# Editing a minibinder against the archaeal protein HN935_02710

A phenylalanine in a loop is the most distinctive residue of this site on the archaeal UPF0251 protein HN935_02710. Beside that loop, helices and strands supply a largely hydrophobic surface, bordered by a few charged residues. The starting design, a 92-residue minibinder, lay against it with two helices. All structures here were computed, and every outcome was judged from those modelled interfaces rather than measured.

Target sequence: MVRPCVRRRVRGKPNSSYFKPAGIRMIDLKESVLDMSEFEAIRLVDSLGISQEEAGAKMKISQSTLSRVLKNGRKKISDAIVGGMAIRIEGN

Starting binder: HEEEEENLQLDLLAIIAPVFRDFMDDFKDGKAVISPSERRKILTNAENLLSEVRRLLRMHENGEADFSPSQIEALKKEERNMEKFIKFLKSQ

The loop phenylalanine is target F19. Binder L12, L13 and I16 met it from the first helix, and N45, N48 and L49 from the second. Each step edited the running best, initially this starting design, and was compared with it. Edits always refer to the binder.

## Step 1: Q9->E, L13->I, E38->V and R55->S

The edits Q9->E, L13->I, E38->V and R55->S made a poorer predicted binder. Binder Q9 had grazed target N15 through Y18, L13 had rested on target F19, and E38 on target V82, while R55 had no consistent partner. The variant could not be placed reliably, so no single edit could be blamed. The starting design remained the running best.

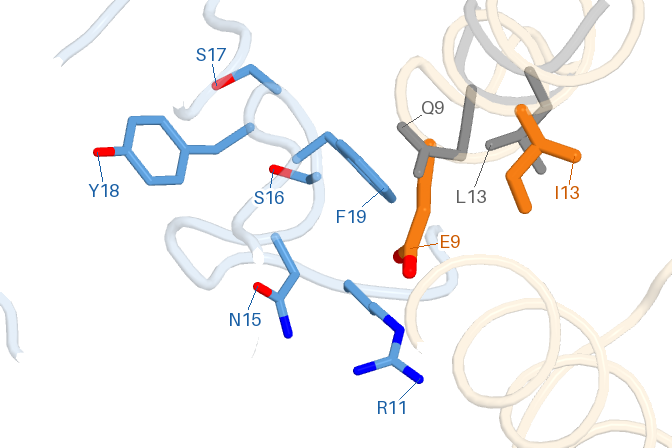
Q9->E and L13->I near target N15 through F19, with old side chains gray, new ones orange and target residues blue. Only one of the repeated predictions is pictured each time, with dashes for its possible hydrogen bonds; the discussion ignores those that don't recur across predictions.

## Step 2: E5->N, K41->E and N48->D

Together, E5->N, K41->E and N48->D were strongly disfavored by the calculation. Binder E5 had brushed target S16, K41 had lain against target G83, and N48 against target F19. Putting two carboxylates near uncharged surfaces may have been costly, but the variant yielded no dependable complex in which to check this. It was discarded.

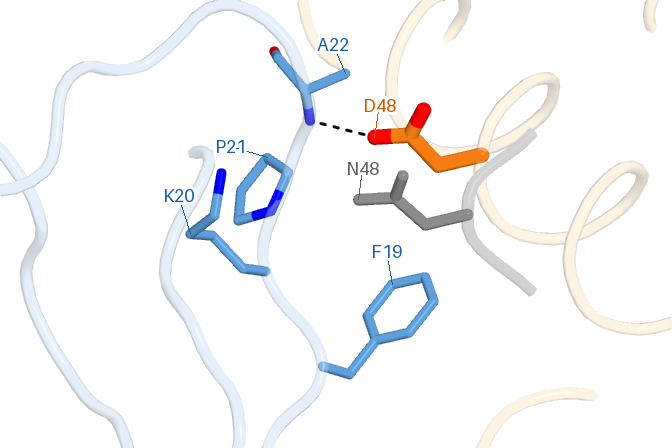
N48->D beside target F19, K20, P21 and A22.

## Step 3: N48->T

N48->T was predicted to improve binding. On the second helix, threonine kept asparagine's contact with target F19 and added a hydrogen bond to the backbone of target A22. Its methyl group suits a nonpolar neighbor and its hydroxyl suits exposed backbone, a combination that probably explained the gain. This became the running best.

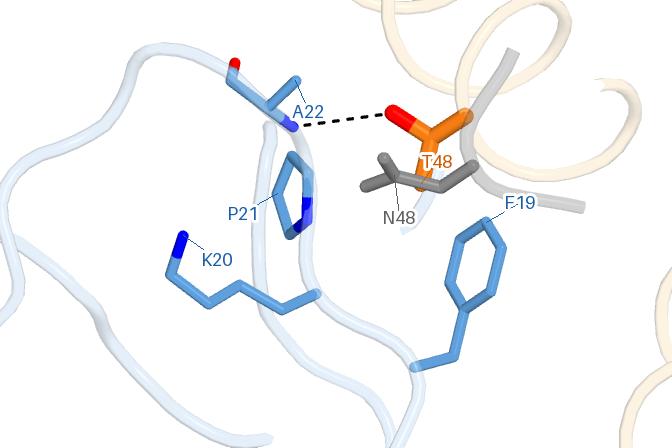
N48->T beside target F19, K20, P21 and A22.

## Step 4: L12->F

L12->F underperformed badly in silico. The leucine, on the first helix, had nestled against target S17, Y18 and I89, and with phenylalanine the binder had no trustworthy placement. The larger, rigid ring may not have fitted this design's arrangement on the target. Leucine stayed.

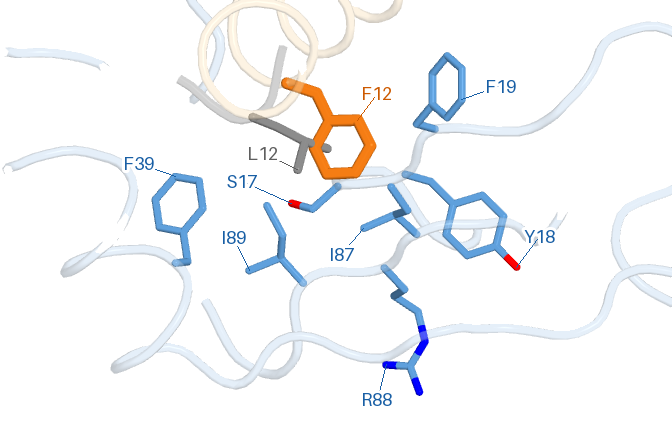
L12->F among target S17, Y18, F19, F39, I87 and I89.

## Step 5: A14->I

A14->I gave a much poorer predicted binder. This first-helix alanine had only skimmed target S47, and the variant's position was uncertain. Isoleucine is bulkier and branches close to the backbone, so crowding was possible, though such a faint contact hardly explained so large a loss. The edit was dropped.

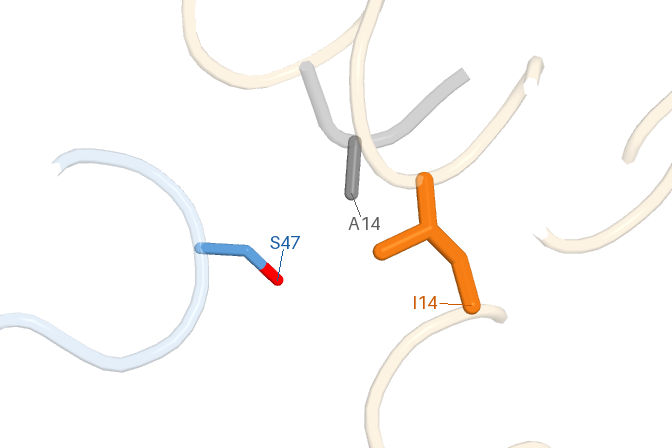
A14->I near target S47.

## Step 6: E2->S

E2->S was predicted to impair binding severely and was rejected. Binder E2, at the beginning of the first helix, had no persistent target contact, yet the serine variant failed to settle into a reliable pose. The contacts offered no explanation.

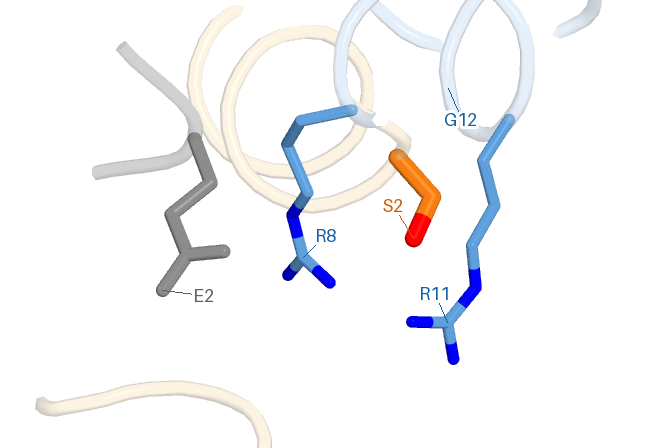
E2->S near target R8, R11 and G12, with the variant laid onto the earlier design's pose.

## Step 7: E5->P, V19->I and L49->R

The calculation strongly disfavored the combination of E5->P, V19->I and L49->R. Binder E5 had been marginal, but V19 had sat against target I77, S78 and I81, and L49 against target F19. No credible complex emerged. Proline can disrupt a helix, isoleucine adds bulk, and arginine brings charge to a hydrophobic contact, so any could have contributed. None was kept.

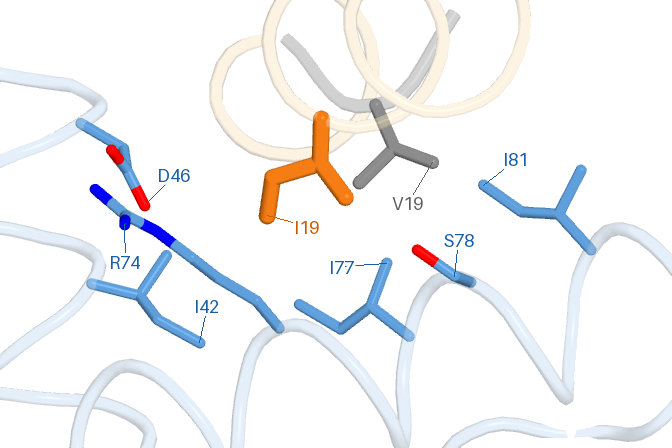
V19->I near target I42, D46, R74, I77, S78 and I81.

## Step 8: Q9->M, I15->V, F23->L and N45->Y

With Q9->M, I15->V, F23->L and N45->Y, the design outperformed the running best in silico by a wide margin. The largest change in contacts was on the second helix. Binder N45 had touched target F19 and I81 and hydrogen-bonded to the I81 backbone. Tyrosine kept both neighbors, reached target P21, A80, G84, M85 and I87, and hydrogen-bonded to the M85 backbone instead.

On the first helix, M9 remained peripheral, V15 kept isoleucine's partners (target F39, I42, R43 and I77), and L23 held target I81 but gave up V82. The whole binder also shifted, bringing its P18 against target D46, V19 against target R74 and T48 against target P21, while contacts such as binder D11 with target R43 lapsed. This step alone could not apportion credit, and all four edits were carried forward.

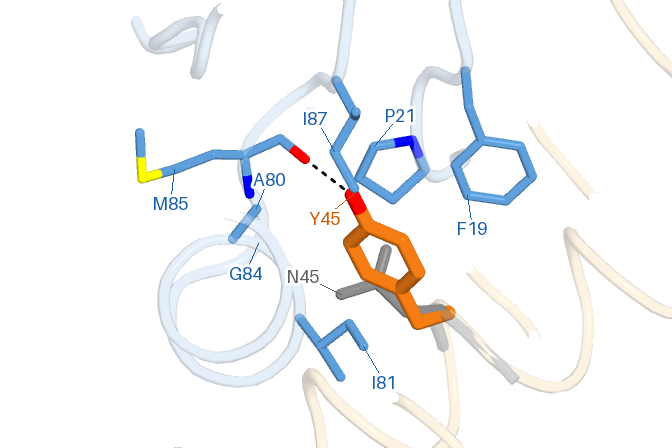
N45->Y among target F19, P21, A80, I81, G84, M85 and I87.

## Step 9: T48->D

T48->D was disfavored by the calculation. Aspartate retained the contact with target P21 and the hydrogen bond to the A22 backbone, and also leaned on A22, but it lost F19. Elsewhere, binder D22 came close to the like-charged target D46. The hydrogen bond was evidently not enough: threonine, which stayed, seemed to succeed by offering polar and nonpolar contact together.

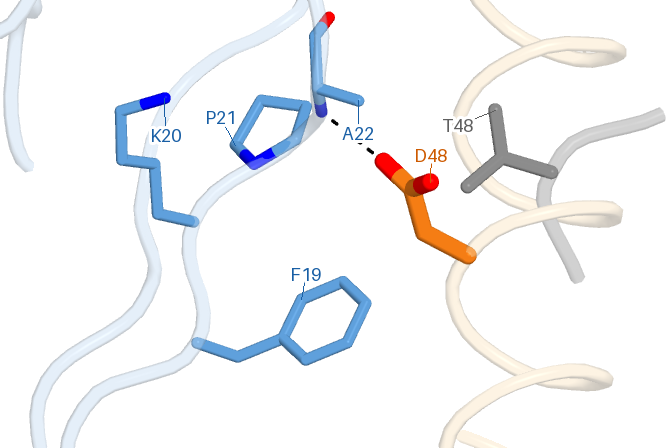
T48->D beside target F19, K20, P21 and A22.

## Step 10: Y45->N

The reversal Y45->N produced a far poorer predicted binder. Asparagine touched target F19 and regained its hydrogen bond to the I81 backbone, but lost the broad contact running from P21 to I87 and the bond to M85. Binder L23 also left target I81. This isolated one edit from step 8 and showed that tyrosine mattered greatly in this design, probably because its ring bridged the F19 loop and the region around I81 while its hydroxyl could reach backbone. Y45 was retained.

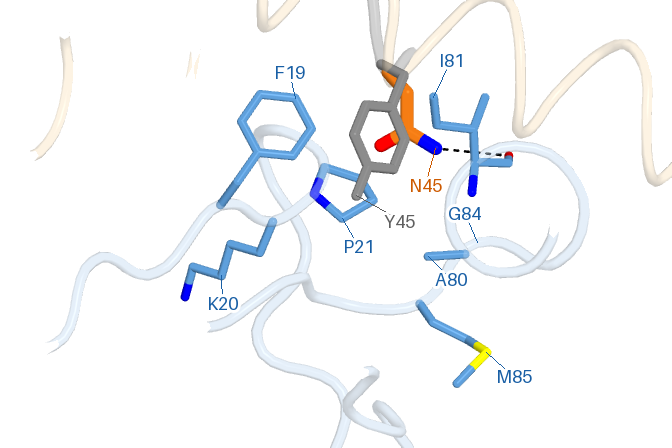
Y45->N near target F19, P21, A80, I81, G84 and M85.

## Step 11: D11->W, V15->L and I16->M

D11->W, V15->L and I16->M together underperformed heavily in silico. Binder D11 had touched target F39, V15 had covered target F39, I42, R43 and I77, and I16 had met target F19 and I87. The variant had no dependable pose. Larger or longer side chains along one closely fitted helix face may have overfilled it, although no edit was tested alone. All were discarded.

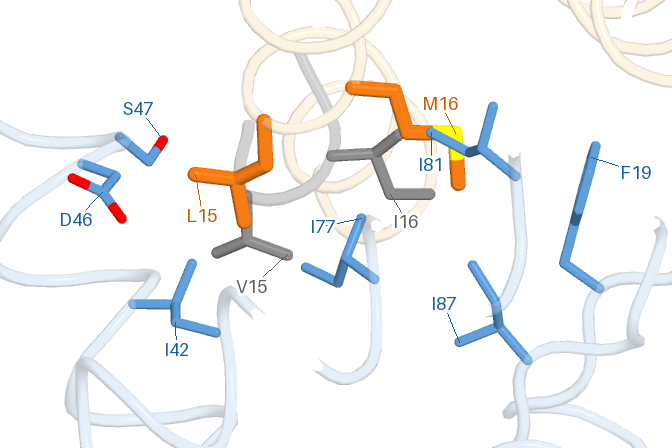
V15->L and I16->M near target F19, I42, D46, I77, I81 and I87.

## Step 12: L12->F

L12->F, applied to the current running best, gave a better predicted binder. Phenylalanine kept leucine's contacts with target S17, Y18 and I89 and extended to F19 and I87. Binder T44 gained target P21, while V15 lost target R43.

The same edit had fared badly in step 4. The edits of step 8, with their shift in pose, may have made room for a ring between the target's loop and strand residues. The value of a side chain thus depended on the design around it. F12 joined the running best.

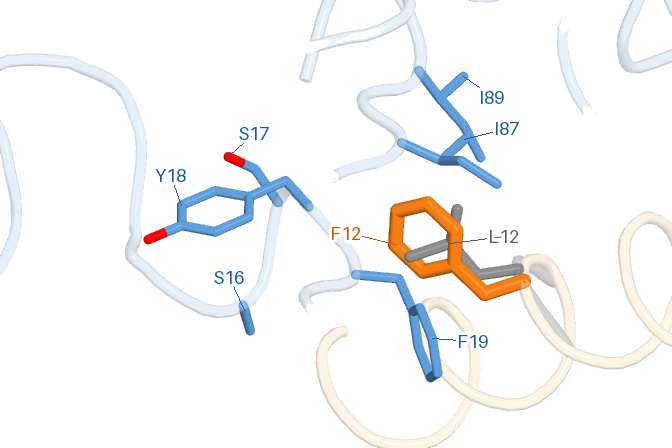
L12->F among target S16, S17, Y18, F19, I87 and I89.

## Step 13: E5->R, P18->T and F20->L

The set E5->R, P18->T and F20->L was favored by the calculation. On the first helix, R5 just reached target S16, where glutamate had lacked a stable contact. T18 kept proline's partner, target D46, and L20 kept phenylalanine's, target I81. Binder L8 and F12 gained target F39 and binder D11 recovered target R43, while binder M9, V15 and V19 lost target F19, I77 and R74, respectively.

Removing a mid-helix proline may have let the helix seat better, and arginine may suit the target's basic N-terminal stretch less or more than its faint contact revealed. The individual effects remained unresolved, and all three edits were adopted.

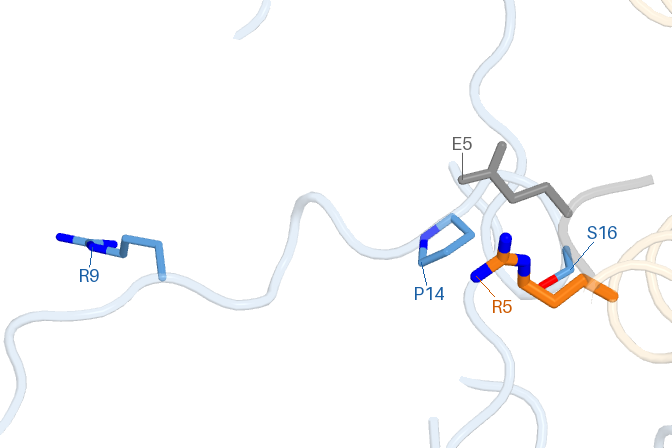
E5->R near target R9, P14 and S16.

## Step 14: N7->K

N7->K left predicted binding about the same. Binder N7 had no regular partner, and lysine brought a positive charge near target R43. Any repulsion seemed small, perhaps because a flexible side chain at the interface's edge can turn toward solvent. N7 stayed.

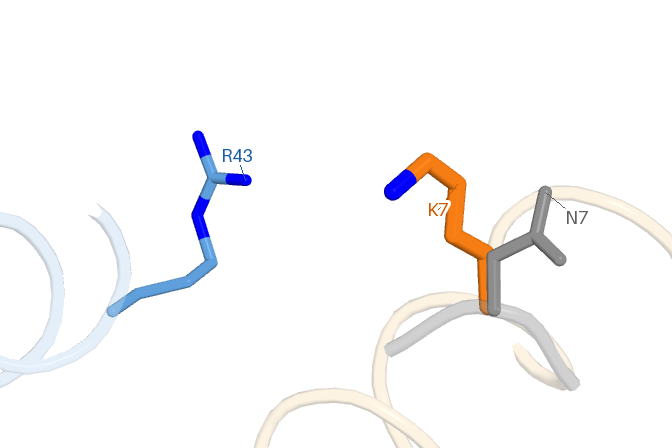
N7->K near target R43.

## Step 15: I16->S

I16->S was predicted to impair binding greatly. Binder I16 had packed against target F19 and I87, and the serine variant could not be positioned with confidence. A small polar side chain probably left these hydrophobic residues poorly covered in the middle of the interface. Isoleucine was kept.

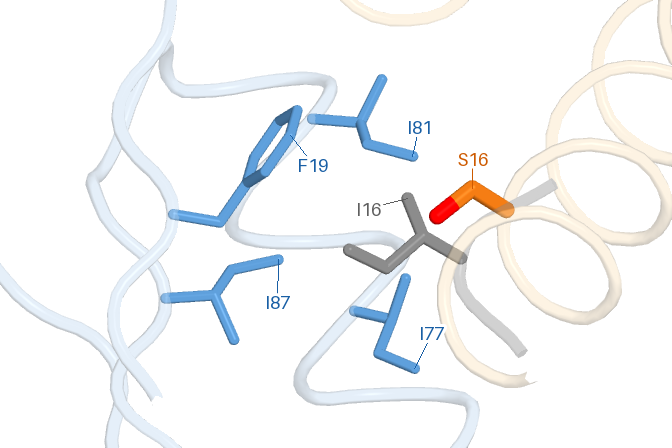
I16->S near target F19, I77, I81 and I87.

## Step 16: M9->E

M9->E made no appreciable difference in silico. Binder M9 had rested on target S16, which glutamate only grazed. That contact appeared dispensable, suggesting that the other edits in step 1 may have caused the loss there, although the surrounding design had since changed. The running best was unchanged.

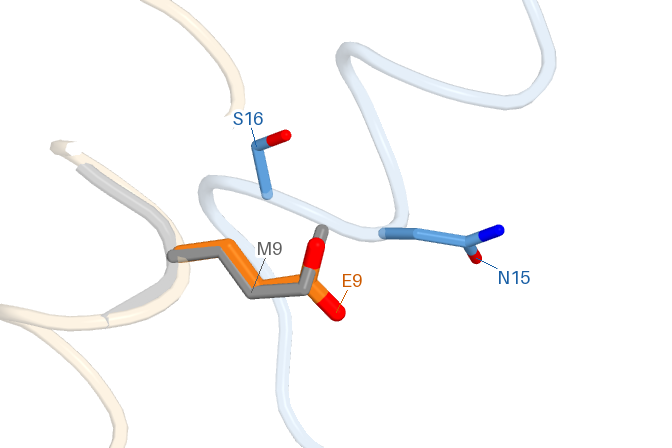
M9->E near target N15 and S16.

## What this target wants from a binder

The best design came from step 13 and was a far better predicted binder than the start, with a confidently modelled interface. It carried E5->R, Q9->M, L12->F, I15->V, P18->T, F20->L, F23->L, N45->Y and N48->T.

Final binder: HEEERENLMLDFLAVIATVLRDLMDDFKDGKAVISPSERRKILTYAETLLSEVRRLLRMHENGEADFSPSQIEALKKEERNMEKFIKFLKSQ

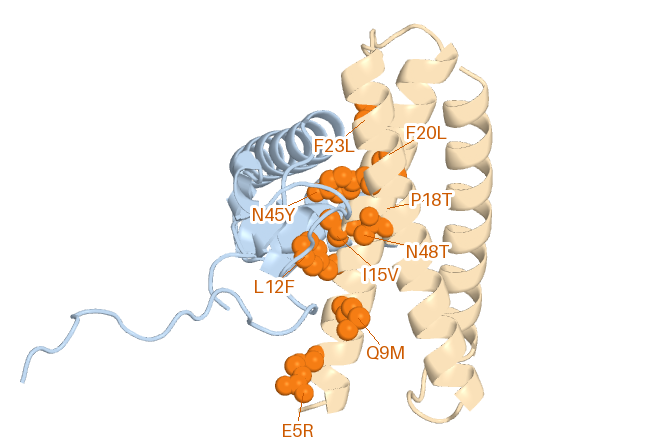
The whole final complex, with the target pale blue, the binder pale orange and side chains that differ from the start as orange spheres.

The predictions favored surrounding target F19 from both helices, using binder F12, L13, I16, Y45, T48 and L49. Position 45 did best with tyrosine, spanning nonpolar surface and hydrogen-bonding to the target M85 backbone. Position 48 preferred threonine, which combined contact with target F19 and P21 with a bond to the A22 backbone. Position 16 needed hydrophobic bulk against target F19 and I87, and position 12 benefited from an aromatic ring only in the later, shifted design.

Medium-sized aliphatic residues completed the modelled interface, with binder V15 on target F39 and I42, V19 on target I77, and L20 and I42 on target I81. Binder positions 7 and 9, at the edge, tolerated charge without gaining from it. The calculations argued against asparagine at 45, aspartate at 48, serine at 16, isoleucine at 14 and, for unclear reasons, serine at 2, as well as lengthening the side chains at 11, 15 and 16 all at once.